The target is a CENP-V/GFA domain-containing protein from Enterobacterales.

Target sequence: MPKGQCLCGSVKLTINQPIDTVHVCHCGMCLKWNGGPGMTIGYEGEPEIEGSEFITRFASSEWAERAFCKQCGTHLFYHLHSPSTYYLSAPLFDESKNAKMGTQIYIDCKPNYYNFVEKTPMLTEQDILNLFTNKS

Starting nanobody: QVQLQESGGGLVQPGGSLRLSCAASGFTFSNYIMSWVRQAPGEGREWVSSIGTSGGSTYYADSVKGRFTIARDNVKNTLYLLMDSLKSDDTAVYYCARISRTTLDLESWGQGTQVTVSS

Structure prediction before any mutation:
Amino acid sequence: MPKGQCLCGSVKLTINQPIDTVHVCHCGMCLKWNGGPGMTIGYEGEPEIEGSEFITRFASSEWAERAFCKQCGTHLFYHLHSPSTYYLSAPLFDESKNAKMGTQIYIDCKPNYYNFVEKTPMLTEQDILNLFTNKS
Amino acid sequence: QVQLQESGGGLVQPGGSLRLSCAASGFTFSNYIMSWVRQAPGEGREWVSSIGTSGGSTYYADSVKGRFTIARDNVKNTLYLLMDSLKSDDTAVYYCARISRTTLDLESWGQGTQVTVSS
Repeated sequence: MPKGQCLCGSVKLTINQPIDTVHVCHCGMCLKWNGGPGMTIGYEGEPEIEGSEFITRFASSEWAERAFCKQCGTHLFYHLHSPSTYYLSAPLFDESKNAKMGTQIYIDCKPNYYNFVEKTPMLTEQDILNLFTNKS
Repeated sequence: QVQLQESGGGLVQPGGSLRLSCAASGFTFSNYIMSWVRQAPGEGREWVSSIGTSGGSTYYADSVKGRFTIARDNVKNTLYLLMDSLKSDDTAVYYCARISRTTLDLESWGQGTQVTVSS
């Protein structure tokens, strides 16, 4: 079971799935939040959390929150409320070093100063909006 | 139960053409971004192409750009890959996949369809 932690070790996360793929988000909110694109593991379950008292949650929208360690500032996850899905920061987990890059999202929002060489699906903002609006 | 069933593969000469099909059932096809991936002998899976829910957005790996065309028919719940100017490097088993609406992982269930390009 992969384990990850913040820089200071106060928060530890455990998930019950292997880490094979890391997805990339190029949206403006992820760029501002992380200082770079979001590098995430999508997780439908609830991660096991040690040190939850050290987690600060920021309601970044009506539908989601972003969480970080209040001791060291390490960004932990984006949590979409419905359906409940965690997008965990891949670098928290040492196991993510062996993962392949998966889907890139919000590719039309990506700034011009970087590109990845990996050959991946690349979805626009409209593609993502269509995914989240068609099931309700 | 989600089903994706690939067909249309075969043996072709270099420069030839094939049209792959993927019949989908067990889910609302028009709600999913669909992709083609391929796996050559002894190699990992390689992403080939993706298409948005309505068919308006299409994306291609550099290795197939200009030669392959992805399309979908949301009435027939069918995904297509039109392959032109085939090369020996295109030899692989081709799978259709949907992109998970939650995790964004590529999901496939079919046996794939073999494409063989030989001189």

Every structure and effect on binding below is a prediction model's informed guess; none has been measured.

The first mutant changes binder tyrosine 59 to leucine in CDR2 and arginine 101 to methionine in CDR3 (numbered sequentially along the chain). It underperforms the starting design in silico, and both mutations are dropped. Neither design is placed reliably on the target, so contacts cannot explain the difference.

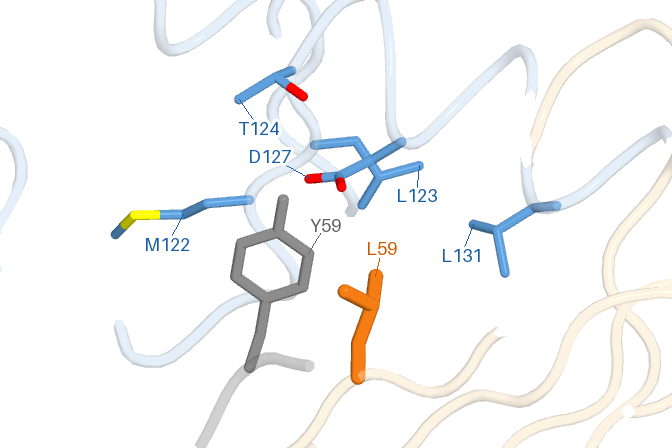
Tyrosine 59 to leucine near target Asp127 and Leu131, with the old side chain gray, the new one orange and target residues blue. Dashes in these pictures mark polar contacts in a single prediction; the discussion ignores those that don't recur across predictions.

Changing isoleucine 33 to proline in CDR1 is predicted to be strongly advantageous, and this mutant becomes the current lead. The nanobody now takes up a defined position, with Pro33 against Leu131 and Phe132 of a target helix. Proline's compact, nonpolar ring may suit this hydrophobic patch while stiffening the loop.

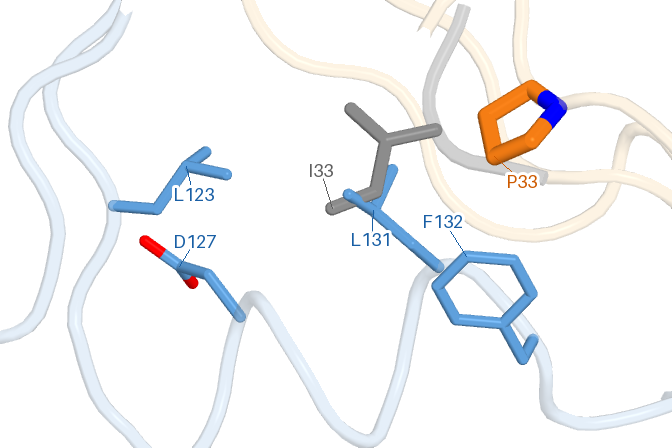
Isoleucine 33 to proline, beside target Leu131 and Phe132.

With aspartate 105 to serine in CDR3, predicted affinity is lower than the current lead's. Asp105 rests against target Thr21 and hydrogen-bonds to target His23 and the backbone of target Thr103, whereas serine only lies against His23. Binder Ser57, Thr102 and Thr103 also lose contacts, suggesting that the aspartate helps seat the surrounding interface.

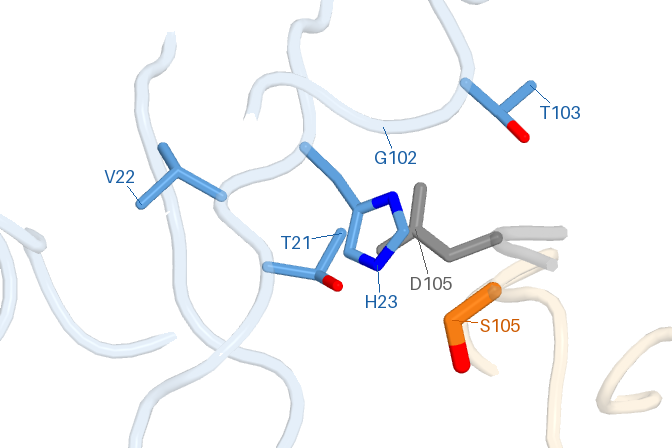
Aspartate 105 to serine, with target Thr21, His23 and Thr103.

Threonine 53 to leucine in CDR2 is predicted to be tolerated, without displacing the current lead. Either residue touches target Phe132 and forms a backbone hydrogen bond with target Leu131. Binder Leu104 gains contact with target Thr103, while binder Ser54 loses its bond to the target Thr133 backbone, and these changes may cancel.

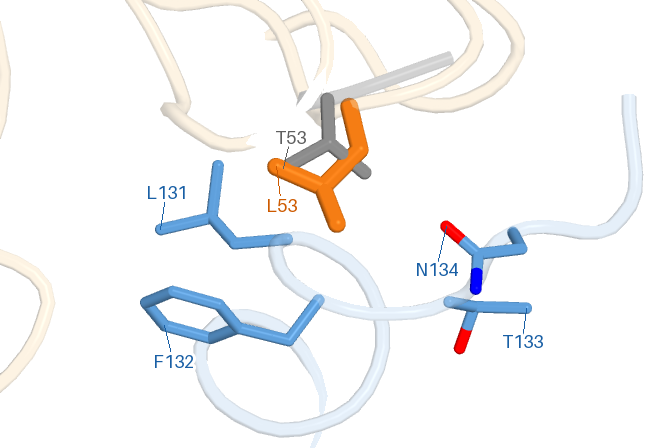
Threonine 53 to leucine, near target Leu131, Phe132 and Thr133.

Tyrosine 59 to leucine, now without the mutation at 101, outperforms the current lead in silico and is kept alongside Pro33. Tyrosine contacts target Asp127 and Leu131, but leucine retains only Asp127, and binder Ser57 and Thr103 lose contacts too. A smaller side chain may fit more easily beside the helix, though the contacts do not explain the gain.

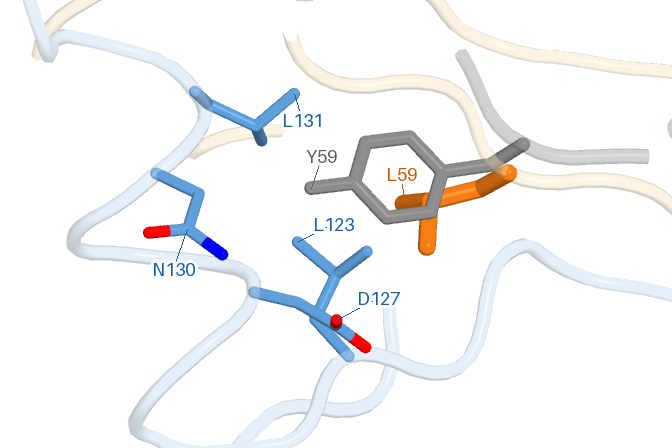
Tyrosine 59 to leucine, with target Asp127, Asn130 and Leu131.

Combining leucine 59 to asparagine with leucine 104 to tyrosine is predicted to be severely damaging. The nanobody no longer has a reliable placement. In the current lead, Leu59 touches target Asp127, while Leu104 nestles among target Leu123, Ile128 and Phe132 and bonds through its backbone to target Thr103. Tyrosine may be too bulky for that hollow, but either mutation could be responsible.

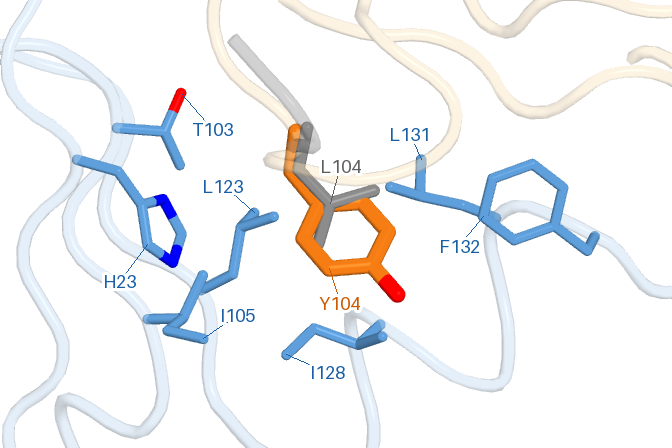
Leucine 104 to tyrosine, among target Leu123, Ile128 and Phe132.

Pairing threonine 53 to leucine with serine 54 to glycine gives higher predicted affinity, and both mutations join the current lead. Position 53 keeps its contacts. Ser54 touches target Asn134 and bonds to the Thr133 backbone through its side chain; Gly54 instead bonds to Thr133 backbone to backbone. Binder Gly56 and Ser57 gain bonds to the backbones of target Lys135 and Asn130, respectively, and Leu59 reaches target Leu131. Glycine's flexibility plausibly lets CDR2 follow the target's tail more closely.

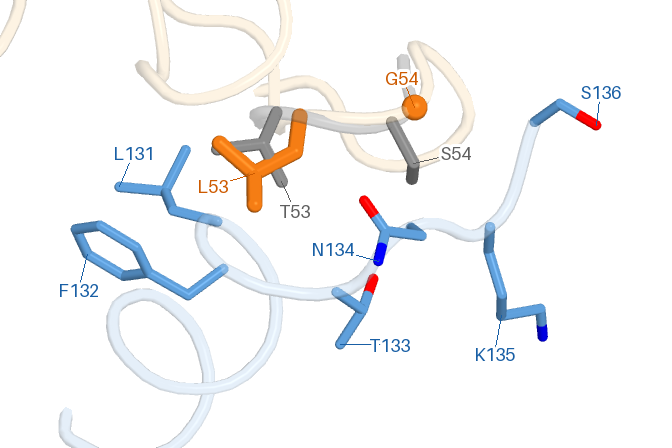
Threonine 53 to leucine and serine 54 to glycine, along target Leu131 through Ser136.

A mutant carrying glycine 52 to proline and isoleucine 99 to arginine greatly underperforms in silico, and its position on the target becomes uncertain. Both original residues only graze target Leu131, with Gly52 also brushing Asn130. Proline could distort CDR2, or arginine could bring an unwelcome charge to the hydrophobic patch; this pair cannot separate those possibilities.

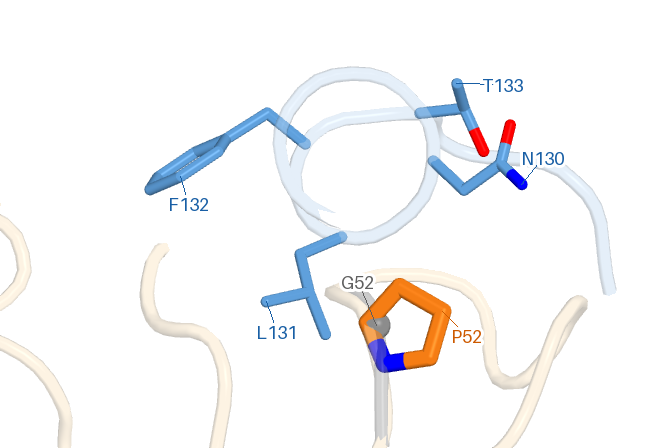
Glycine 52 to proline, overlaid on the earlier design's pose near target Asn130 and Leu131.

Reverting glycine 54 to serine lowers predicted affinity, so glycine stays. The backbone bond to target Thr133 gives way to glancing contacts with Thr133 and Lys135, and binder Gly56 and Ser57 lose their hydrogen bonds. Since leucine at 53 was neutral alone, this points to Gly54 as the key to that pair's gain.

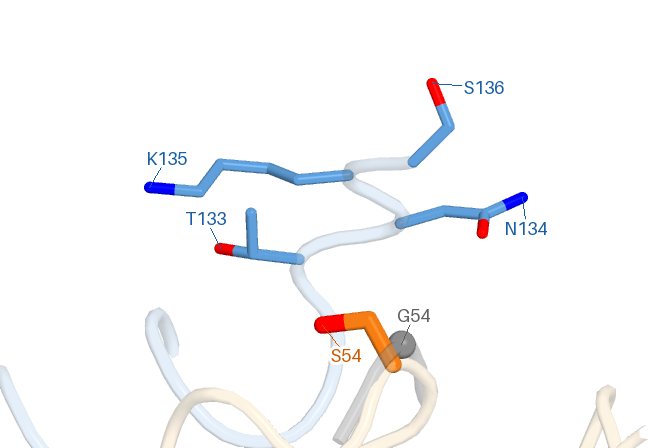
Glycine 54 to serine, beside target Thr133 and Lys135.

Aspartate 105 to proline is predicted to be very damaging. In the current lead, Asp105 touches target Thr21 and Gly102 and hydrogen-bonds to both the backbone and side chain of target Thr103. Proline, with neither a carboxylate nor a backbone NH, merely leans on target His23. New packing by binder residues 102 to 104 apparently cannot compensate.

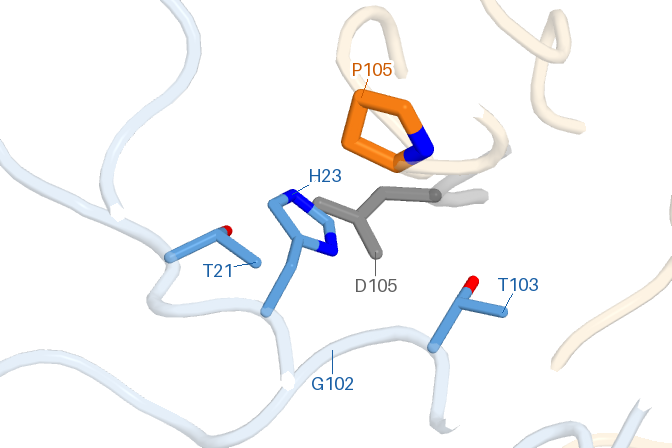
Aspartate 105 to proline, with target His23, Gly102 and Thr103.

Serine 57 to threonine together with aspartate 105 to threonine leaves predicted affinity about the same, and neither is adopted. Thr57 preserves serine's contact and hydrogen bond with target Asn130 and adds packing against Leu131. Thr105 makes no lasting target contact, while binder Thr103 picks up target Gly42. These gains may offset the loss of aspartate, or threonine may simply be acceptable at 105.

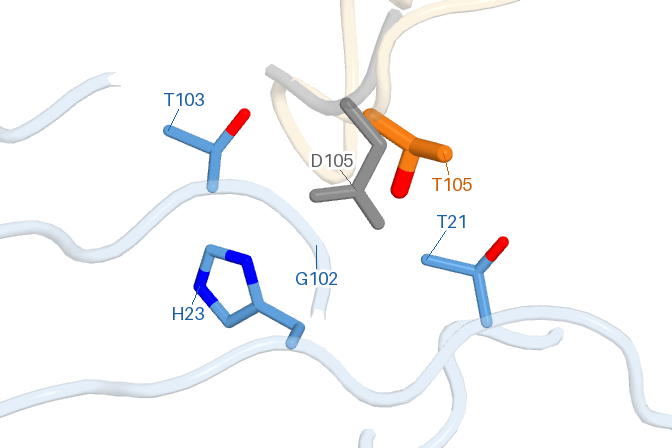
Aspartate 105 to threonine, near target Thr21, His23 and Thr103.

When the mutation is aspartate 105 to tyrosine, predicted affinity is far lower. Tyrosine lies against target His23 and bonds to the backbone of target Gly42, but forfeits aspartate's bonds to target Thr103. A hydrogen bond elsewhere seems a poor substitute for that anchorage.

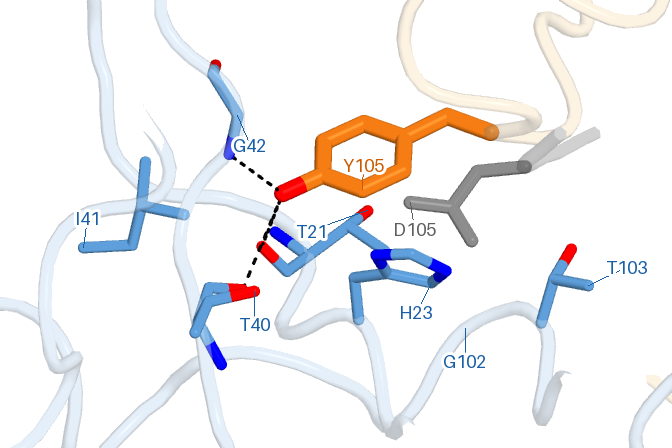
Aspartate 105 to tyrosine, with target His23, Gly42 and Thr103.

Leucine 53 to aspartate plus leucine 59 to methionine underperforms in silico by a wide margin. Both new residues keep their predecessors' contacts, and Asp53 even adds hydrogen bonds to target Thr133. However, binder Gly56 and Ser57 lose their bonds to the target backbone. A charge beside target Phe132 may be costly, although neither mutation is tested alone.

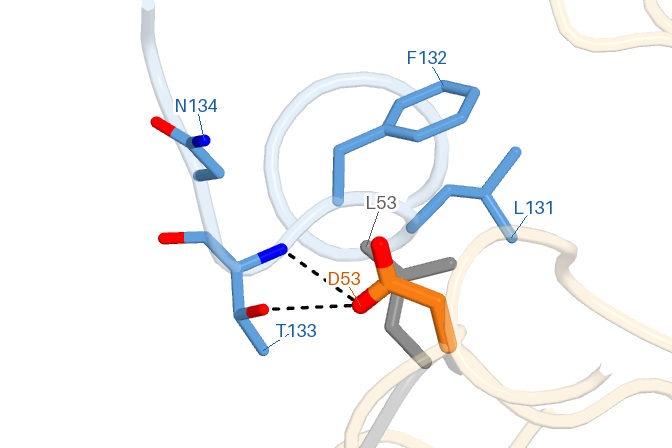
Leucine 53 to aspartate, beside target Phe132 and Thr133.

Isoleucine 99 to methionine in CDR3 is predicted to be tolerated, and the current lead stands. A faint contact with target Leu131 is exchanged for one with target Thr103, while binder Leu104 gains Leu131. This position appears peripheral enough to accept either nonpolar side chain.

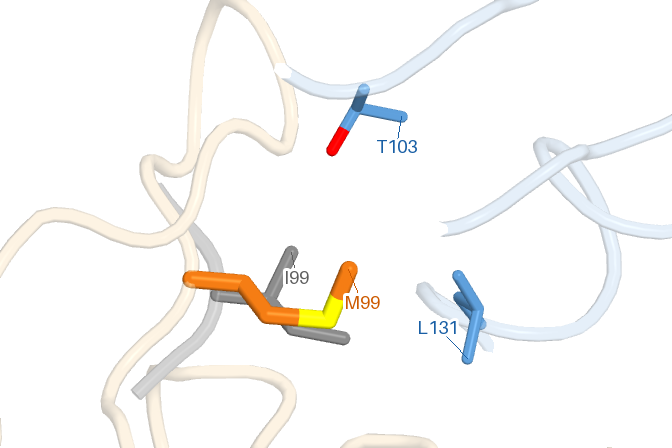
Isoleucine 99 to methionine, with target Thr103 and Leu131.

Glycine 56 to serine with leucine 104 to lysine is predicted to be damaging, and both are discarded. Position 56 still bonds to the target Lys135 backbone, now through its side chain. Lys104 keeps the bond to target Thr103 and contact with Phe132, but trades target Leu123 and Ile128 for Ile105. A charged lysine probably fills this hydrophobic hollow less well, though losing glycine's flexibility may also matter.

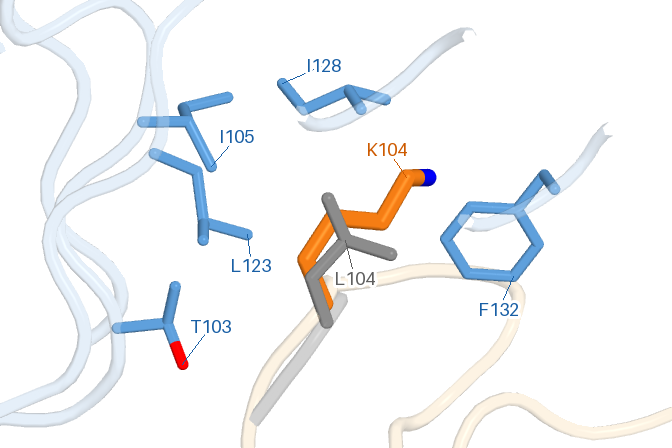
Leucine 104 to lysine, among target Ile105, Leu123, Ile128 and Phe132.

The best design overall carries Pro33, Leu53, Gly54 and Leu59. It far outperforms the starting nanobody in silico and has a confidently predicted interface.

Final nanobody: QVQLQESGGGLVQPGGSLRLSCAASGFTFSNYPMSWVRQAPGEGREWVSSIGLGGGSTLYADSVKGRFTIARDNVKNTLYLLMDSLKSDDTAVYYCARISRTTLDLESWGQGTQVTVSS

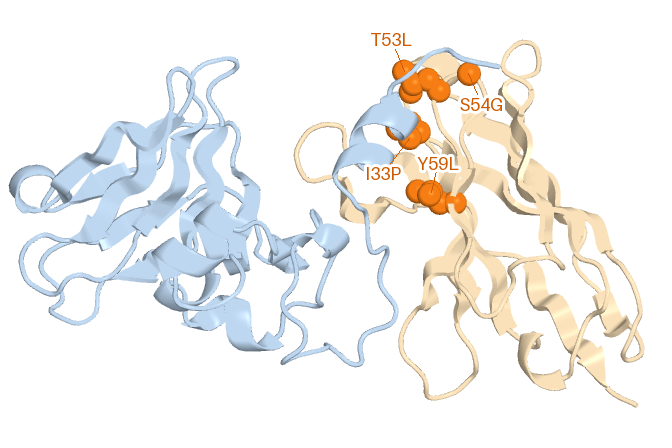
The final complex, with the target pale blue, the binder pale orange and mutated side chains as orange spheres.

The predictions favor a binder that covers the target's helix from Asp127 to Phe132 with modestly sized nonpolar side chains: proline at 33 and leucine at 59 and 104, with leucine or threonine at 53. Along the target's tail they favor backbone hydrogen bonding through Gly54 and Gly56, with a small hydroxyl residue at 57 reaching target Asn130. At 105, aspartate bonding to target Thr103 is preferred over serine and especially proline or tyrosine; threonine breaks even only as tested with Thr57.

The rest of the modelled interface includes binder Arg101 on target Phe132, binder Thr102 bonding to target Glu44 and Tyr87, and binder Glu46, Trp47 and Leu106 along target Lys119 to Pro121, none of them probed alone. More tentatively, since the evidence comes from paired mutations, the predictions disfavor charge at 53, 99 or 104, a bulky aromatic at 104, asparagine at 59 and proline at 52.